Designing an antibody Fv against an acyl carrier protein

The site on this alphaproteobacterial acyl carrier protein poses a problem of mixed chemistry. Its helices display alanine, phenylalanine and methionine among charged side chains, so a binder must cover nonpolar surface while accommodating the charges around it.

Target sequence: MNMDTVSERMSRVMAAKMQVAPDRITSSARLDELGATSIDMVETIMALEDEFKVEIPDAAAEKFHTVGDVEAFLSSRERMKRESSETAPGPNLAR

Starting Fv sequence: VH: QVQLVQSGAELKKPGASVKLSCKASGYTFTDYIMSWVKQATGQGLEWIGEIDPSSGRSYYNEKFKGRATLTADKSTSTAYMELRSLRSEDSAVYFCARQDFTEAFAIWGTGTTVTVSS VL: DIQMTQSPSSLSASVGDRVTITCKASDHISVKLAWYQQKPGQAPRLLISGVSTRETGVPSRFSGSGTGKDYTLTISSLQPEDFATYYCQQFSDDLLTFGGGTKVEIK

Predicted starting complex, target first:
């Protein structure tokens, strides 16, 4: 059980929901050329939201044309979770 | 229409702090990540960091970590960047830019010139 | 961190010329690249995202291409309004970095 990259996790979800071989899921691959129906896309978006624990606004989903577009969206959300950079220093209020 | 209107020019002394504002209008402020970009006079573009207005989470270029603080006020649709311990090399134009859902910057603010002089 | 080396740093060209600007990445960036135009005193303007996708309203004389580490912006027939500085930007890793810029000047 390994910690997978954003790309690996995304590709696994997309392969399952779109029923395509994982090696077809490259950053430049167009979503409409992977054979995804509109219902497949809705289910894929929902599955990505579940996998990554993020909200994907309808406006964002409408802008996705390639796998790379989806990956970029997910990557920006994931790095903020990893860094967890708060704007204020954490004062020691326990004193 | 989508606009990012930035606060006016700032003249500061070394060691001071500055807090710049970026007022968003024409879109749902909490749907988009906001980035900040530095451009020193006659120089290229340097990414400072980003903030998600919906969560308040931020992520910084390591060069600015510890001196830059990004915040957002959902009630006024305004993003802020504070830069502390100013030096002469902080003299630059600072842009806010709305990060597209694919990380490109399609919408840019008007820019704020910060001048740090002794 | 992925470094972006943009070349040339400046060039002189005439209206009607074909102009090619390159960005080389220090590692593969999986087509996560954008191009911007900036005129003096203005904010940058997004021209192309995803290597080759023109932003709405960008003239067709602007085109982008590339894979792996090597990416190009081409202006097929330079117009007077195209004299500006051009930047690439990569977002393949967690540090969004810009190329150093290419200033396109009138000959």
């Amino acid at each position: 059980m390994n910690m997978d990259t954003v790309s690996e996790r995304m590709s696994r979800v997309m392969a399952a929901k779109m029923q395509v071989a994982p090696d077809r899921i490259t950053s430049s691959a167009r979503l409409d050329e992977l054979g995804a129906t509109s219902i497949d896309m809705v289910e894929t978006i929902m599955a990505l939201e579940d996998e990554f624990k993020v909200e994907i606004p309808d406006a964002a989903a409408e802008k996705f044309h390639t796998v790379g577009d989806v990956e970029a969206f997910l990557s920006s959300r994931e790095r903020m979770k990893r860094e967890s950079s708060e704007t204020a220093p954490g004062p020691n209020l326990a004193r | 229409q989508v606009q990012l209107v930035q606060s006016g020019a700032e003249l500061k002394k070394p060691g001071a702090s500055v807090k710049l504002s970026c007022k968003a209008s024409g879109y749902t402020f909490t749907d988009y990540i906001m980035s900040w970009v530095k451009q020193a006079t006659g120089q290229g573009l340097e990414w400072i960091g980003e903030i998600d207005p919906s969560s308040g989470r931020s992520y910084y270029n390591e060069k600015f970590k510890g001196r830059a603080t990004l915040t957002a006020d959902k009630s006024t649709s305004t993003a802020y960047m504070e830069l502390r311990s100013l030096r002469s090399e902080d003299s630059a134009v600072y842009f806010c830019a709305r990060q597209d859902f694919t990380e490109a910057f399609a919408i840019w603010g008007t820019g704020t010139t910060v001048t740090v002089s002794s | 961190d992925i470094q972006m080396t943009q070349s040339p740093s400046s060039l002189s060209a005439s209206v009607g010329d074909r102009v090619t600007i390159t960005c080389k990445a220090s590692d593969h960036i999986s087509v996560k690249l954008a191009w911007y135009q900036q005129k003096p005193g203005q904010a940058p303007r997004l021209l192309i995202s995803g290597v080759s996708t023109r932003e709405t309203g960008v003239p067709s004389r602007f085109s982008g291409s590339g894979t792996g580490k090597d990416y190009t912006l081409t202006i097929s027939s330079l117009q007077p309004e195209d004299f500006a500085t051009y930047y690439c930007q990569q977002f393949s890793d967690d540090l969004l970095t810009f190329g150093g810029g290419t200033k396109v000047e009138i000959k």

None of these binders has been made or assayed; structures and outcomes alike are computed. Binder residues are marked heavy or light, all others belong to the target, and numbering is sequential along each chain. Each step is compared with the template, the best design so far.

1. In what direction, if any, would heavy Asp52 to Gly move binding? Prediction: Sharply downward. In the template, this CDR-H2 aspartate rests against target Met80, whereas the variant has no reliably modelled binding position. Glycine removes the side chain and may also loosen the loop.

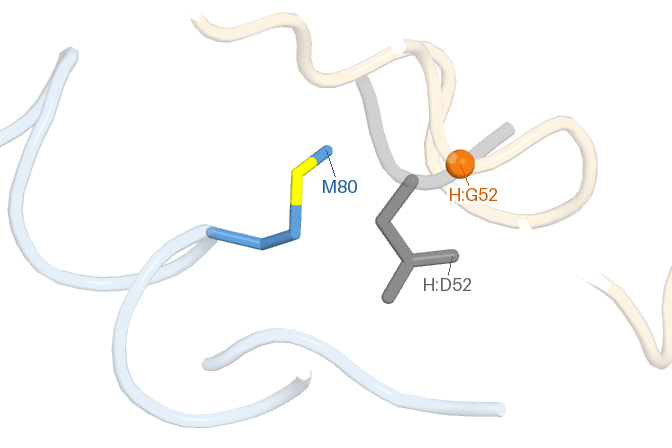
Heavy Asp52 to Gly beside target Met80, with the old side chain gray, the new one orange and target residues blue. The close-ups each come from a single predicted structure, whose polar contacts are dashed; the description keeps to bonds found in a majority of the models.

2. Does the light Lys32 to Phe variant enhance binding? Prediction: Yes, it enhances binding. This CDR-L1 position gives up a salt bridge to target Glu71, but the ring lies across Gly68, Glu71 and Ala72. The small glycine and alanine probably leave a flat patch that suits an aromatic face. Heavy Glu103 also gains a hydrogen bond to the backbone of target Ser76. The variant becomes the template.

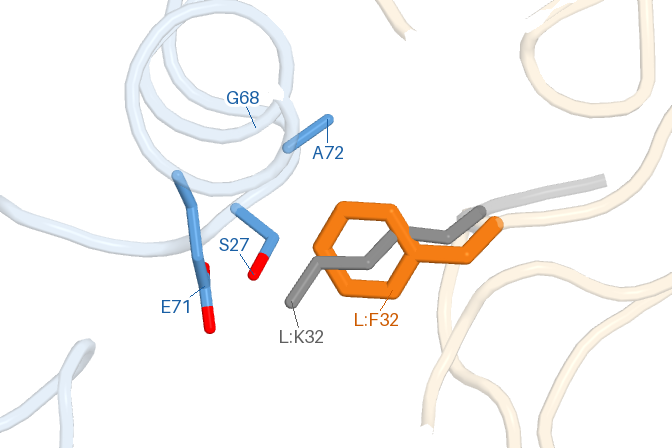
Light Lys32 to Phe, with target Ser27, Gly68, Glu71 and Ala72.

3. True or false: heavy Gln99 to Lys with light Arg54 to Leu strengthens binding. Prediction: True, binding improves. The CDR-H3 glutamine only grazes target Ser76 and Arg79, and the lysine brings a like charge near Arg79, which hardly explains the gain. Light position 54, in CDR-L2, has no lasting contact either way. Nearby contacts rearrange: heavy Phe101 reaches target Lys63, heavy Glu103 reaches Phe73, and heavy Thr102 leaves Asp69. Neither substitution can be credited alone, and both are carried forward.

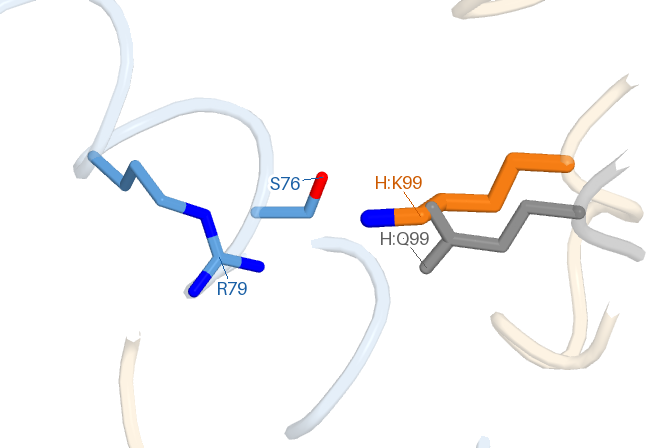
Heavy Gln99 to Lys, with target Ser76 and Arg79.

4. Is the variant with heavy Phe101 to Ile and light Leu95 to Asp a stronger binder? Prediction: No, it is weaker. The CDR-H3 ring spans target Pro57, Ala59, Ala60, Lys63 and Phe73; isoleucine picks up Phe64 but loses Pro57 and Ala59. The new CDR-L3 aspartate merely brushes Pro89, where leucine has no stable contact. Poorer coverage of the nonpolar patch is a plausible cause, though either substitution could contribute.

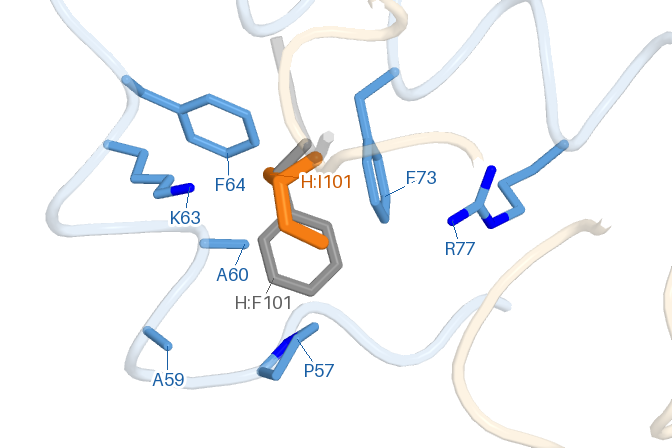
Heavy Phe101 to Ile, with target Pro57, Ala59, Ala60, Lys63, Phe64 and Phe73.

5. In what direction, if any, would heavy Ile33 to Arg with heavy Tyr59 to Asn move binding? Prediction: Steeply downward. The CDR-H1 isoleucine lies against target Arg77 and Met80, and the CDR-H2 tyrosine against Arg79. The variant cannot be placed with confidence. Repulsion from Arg77, loss of the ring, or both may be responsible.

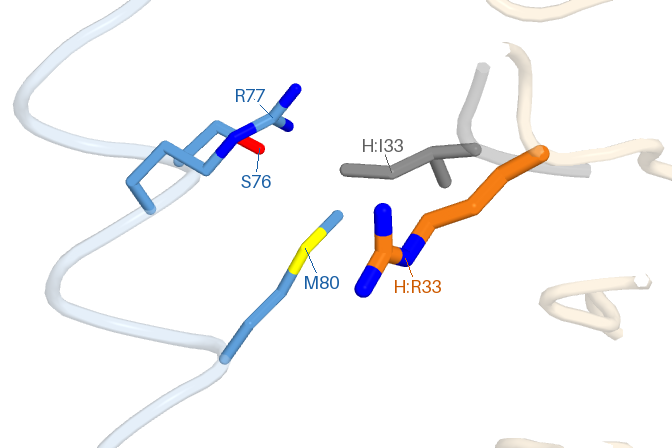
Heavy Ile33 to Arg, with target Ser76, Arg77 and Met80.

6. Does the heavy Glu103 to Gly variant enhance binding? Prediction: Yes, it does. The CDR-H3 glutamate touches target Ala72 and Phe73, hydrogen-bonds to Ser76 and pairs with Arg77; glycine keeps none of this. Instead, heavy Lys99 hydrogen-bonds to Ser76, heavy Ile33 settles against it, and heavy Asp31 meets Pro57, although heavy Asp100 and heavy Phe101 lose Lys63. Removing a carboxylate that is costly to bury may let the neighbors fit better. The glycine joins the template.

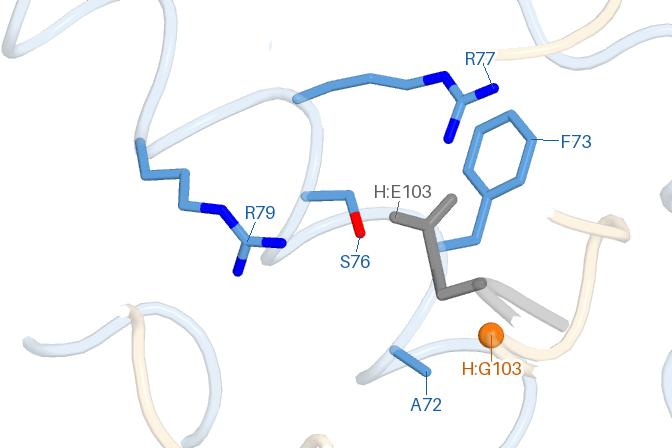
Heavy Glu103 to Gly, with target Ala72, Phe73, Ser76, Arg77 and Arg79.

7. True or false: light Ser92 to Lys strengthens binding. Prediction: False; binding is essentially unchanged. Neither side chain at this CDR-L3 position engages the target steadily, so the added charge apparently finds no partner. The template keeps serine.

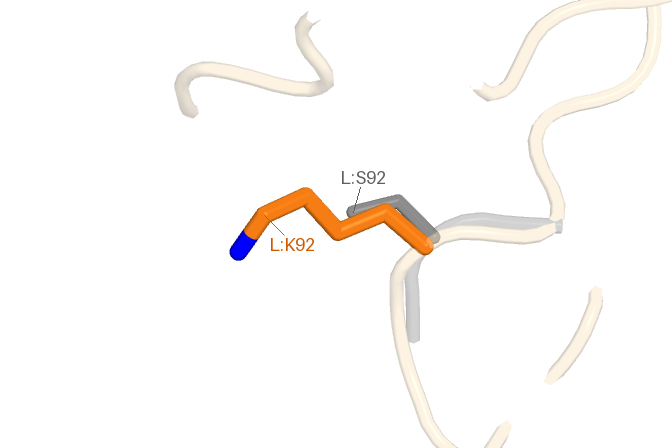
Light Ser92 to Lys, with no target residue near enough to show.

8. Is the light Val31 to Ile variant a stronger binder? Prediction: No, it binds about as well. Both CDR-L1 side chains sit against the target loop at Ser27 and Ser28. Isoleucine also reaches Gly68, seemingly too small an addition to matter, and valine stays.

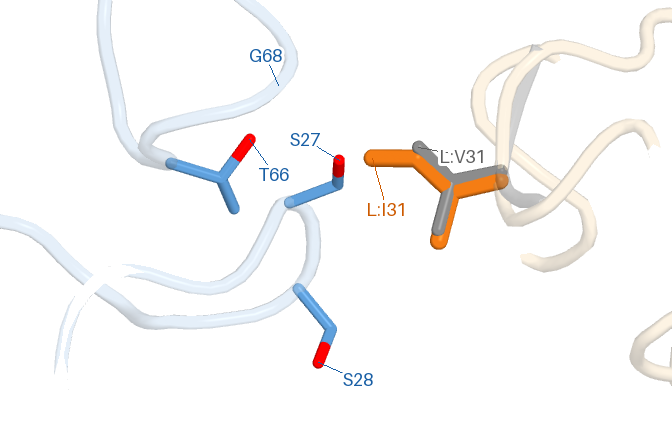
Light Val31 to Ile, with target Ser27, Ser28, Thr66 and Gly68.

9. In what direction, if any, would light Phe32 to Thr move binding? Prediction: Downward. The ring covers target Ser27, Gly68, Glu71 and Ala72, while threonine only skims Gly68, Asp69 and Ala72. The binder shifts, forming some new contacts but drawing light Val31 off Ser27 and Ser28, and heavy Asp31 off Pro57. Threonine is probably too small to fill this patch.

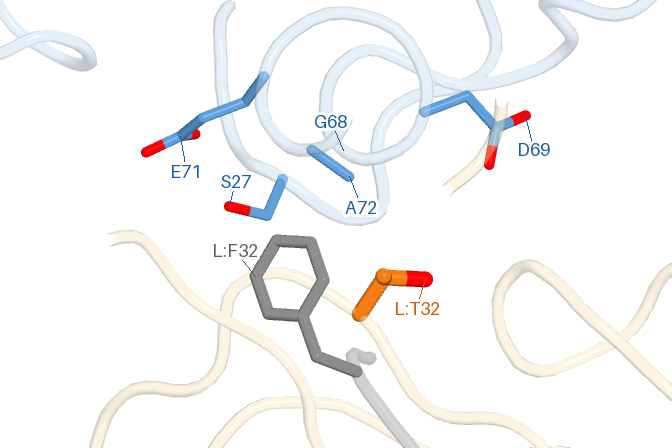
Light Phe32 to Thr, with target Ser27, Gly68, Asp69, Glu71 and Ala72.

10. Does the variant with heavy Asp52 to Glu and heavy Tyr59 to Trp enhance binding? Prediction: No, it greatly reduces binding. The aspartate contacts target Met80, and the tyrosine Arg79 and Glu83; with both replaced, no dependable complex emerges. Charge and aromatic character are preserved, so extra bulk at either position may be the problem.

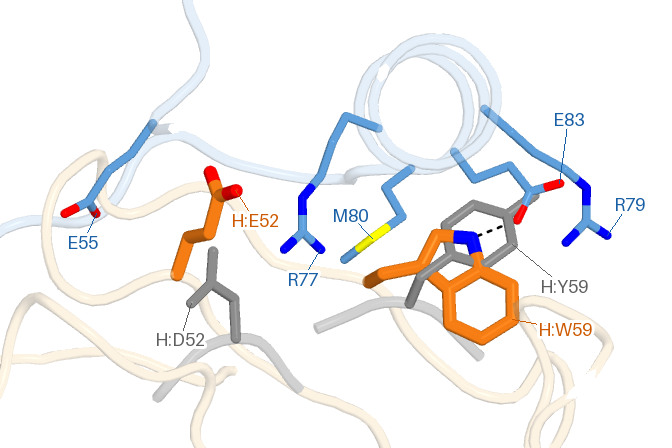
Heavy Asp52 to Glu and heavy Tyr59 to Trp, with target Arg77, Arg79, Met80 and Glu83.

11. True or false: heavy Ala104 to Pro strengthens binding. Prediction: False; binding stays much the same. Neither residue makes a persistent target contact. CDR-H3 appears to tolerate the stiffer backbone without benefiting, and alanine is retained.

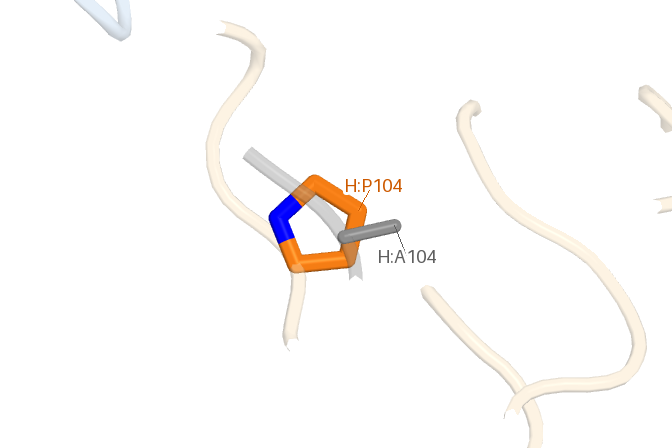
Heavy Ala104 to Pro, with no target residue close enough to draw.

12. Is the light Phe32 to Arg variant a stronger binder? Prediction: No, it is far weaker. Arginine forms a salt bridge with target Glu71 and still touches Ala72, but gives up Ser27 and Gly68. Light Asp94 also loses its salt bridge to Arg79. As with the original lysine, pairing with Glu71 seems a poor exchange for a ring's broad coverage.

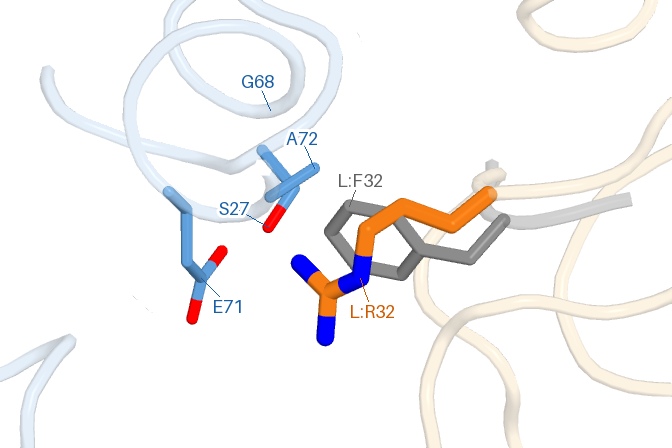
Light Phe32 to Arg, with target Ser27, Gly68, Glu71 and Ala72.

13. In what direction, if any, would light Ser30 to His move binding? Prediction: No direction; it stays about level. Either residue only brushes target Ser27, suggesting that this CDR-L1 position is too peripheral to contribute much. Serine remains.

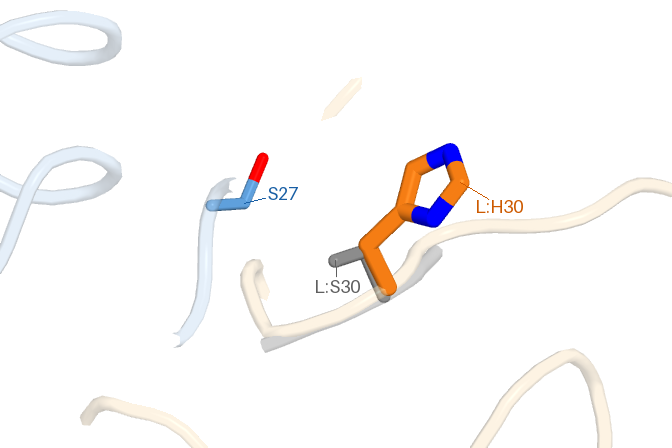
Light Ser30 to His, with target Ser27.

14. Does the variant with heavy Arg57 to Gln and light Leu96 to Phe enhance binding? Prediction: No, it reduces binding. In CDR-H2, glutamine keeps the contact with target Met80, adds Ser84 and removes a like charge near Lys81. In CDR-L3, phenylalanine presses against Arg79, which leucine scarcely reaches. These apparently helpful changes do not explain the loss, and the two substitutions cannot be separated.

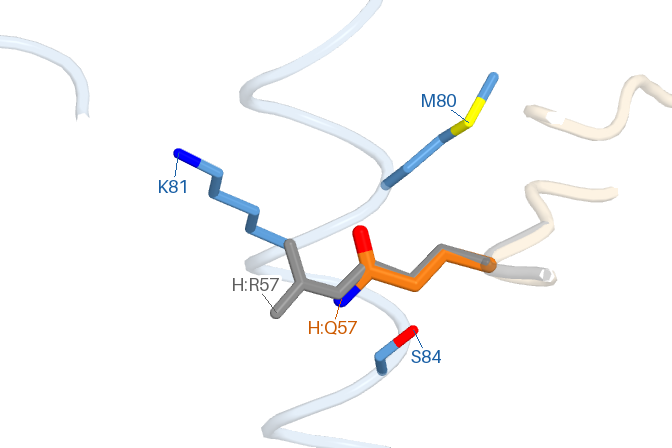
Heavy Arg57 to Gln, with target Met80, Lys81 and Ser84.

15. True or false: heavy Phe101 to Asn strengthens binding. Prediction: False; binding gets much weaker. The ring rests on target Ala59, Ala60 and Phe73, and the variant has no convincing bound arrangement. A small polar amide is presumably a poor match for this hydrophobic surface.

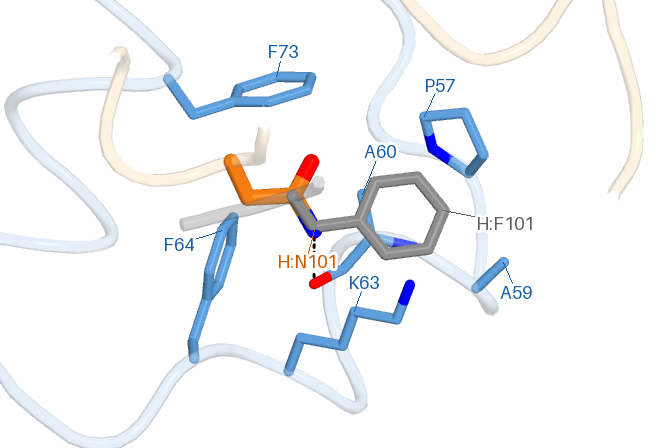
Heavy Phe101 to Asn, with target Ala59, Ala60, Phe73 and their neighbors.

16. Is the heavy Asp52 to Asn variant a stronger binder? Prediction: No, it is much weaker. Aspartate lies against target Met80, yet the similarly sized asparagine leaves the binder's placement uncertain. This points to a role for the carboxylate itself, which the methionine contact alone does not explain.

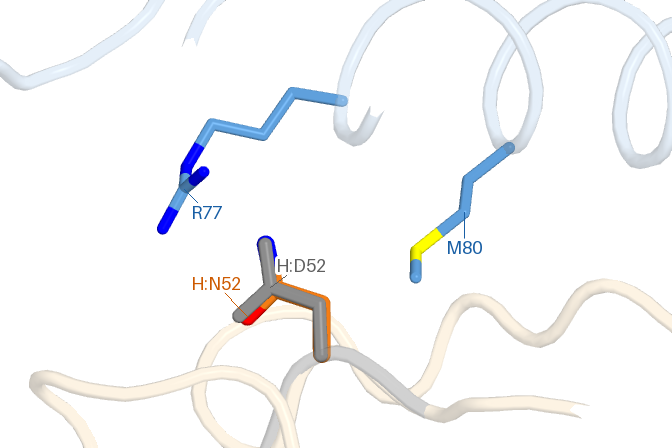
Heavy Asp52 to Asn, overlaid on the template's pose, with target Arg77 and Met80.

17. In what direction, if any, would heavy Glu50 to Phe with light Phe91 to Met move binding? Prediction: Far downward. The CDR-H2 glutamate pairs with target Arg79 and touches Met80, while the CDR-L3 ring covers Ala72. The variant yields no trustworthy complex. Trading a salt bridge for a bulky ring may be costly, but the light substitution could also matter.

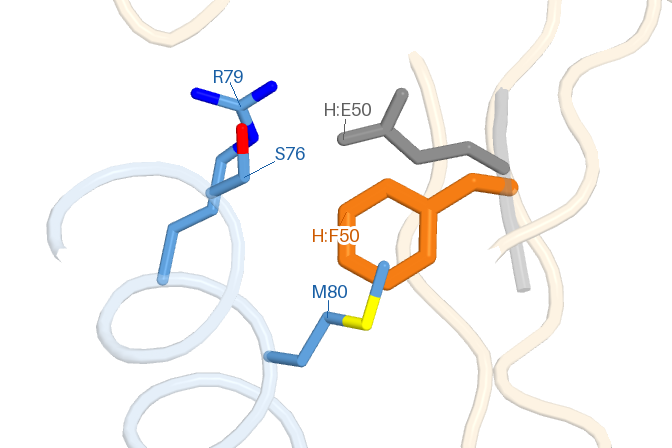
Heavy Glu50 to Phe, overlaid on the template's pose, with target Ser76, Arg79 and Met80.

The best design is the template from step 6, carrying light Lys32 to Phe, light Arg54 to Leu, heavy Gln99 to Lys and heavy Glu103 to Gly. It is predicted to bind far better than the starting Fv, through a confidently modelled interface.

Final sequence: VH: QVQLVQSGAELKKPGASVKLSCKASGYTFTDYIMSWVKQATGQGLEWIGEIDPSSGRSYYNEKFKGRATLTADKSTSTAYMELRSLRSEDSAVYFCARKDFTGAFAIWGTGTTVTVSS VL: DIQMTQSPSSLSASVGDRVTITCKASDHISVFLAWYQQKPGQAPRLLISGVSTLETGVPSRFSGSGTGKDYTLTISSLQPEDFATYYCQQFSDDLLTFGGGTKVEIK

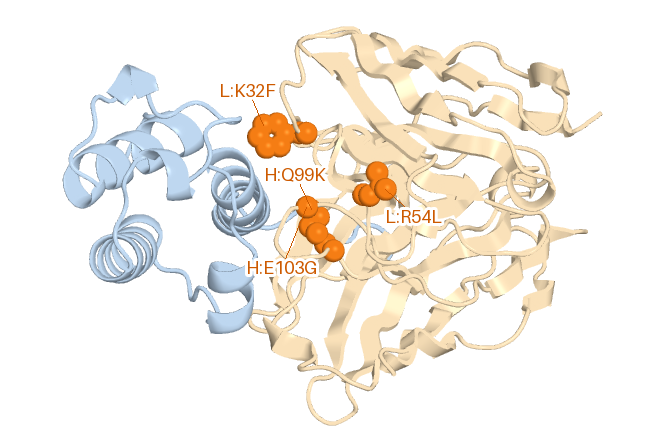
The final complex, with the target pale blue, the binder pale orange and side chains that differ from the start as orange spheres.

For this target, the predictions favor aromatic rings on two patches: light Phe32 over target Gly68, Glu71 and Ala72, and heavy Phe101 over target Ala59, Ala60 and Phe73. They also favor aspartate at heavy 52, and glycine over glutamate at heavy 103. Around target Arg79 and Met80, they support keeping nonpolar heavy Ile33, acidic heavy Glu50 and aromatic heavy Tyr59, although that evidence, like the case for heavy Lys99 and light Leu54, comes only from paired substitutions. Single substitutions at light 30, light 31, light 92 and heavy 104 bring little predicted change. The changes the predictions most clearly discourage are replacing heavy Asp52, even with a close analogue, and exchanging either ring for a polar side chain, even one that offers a salt bridge.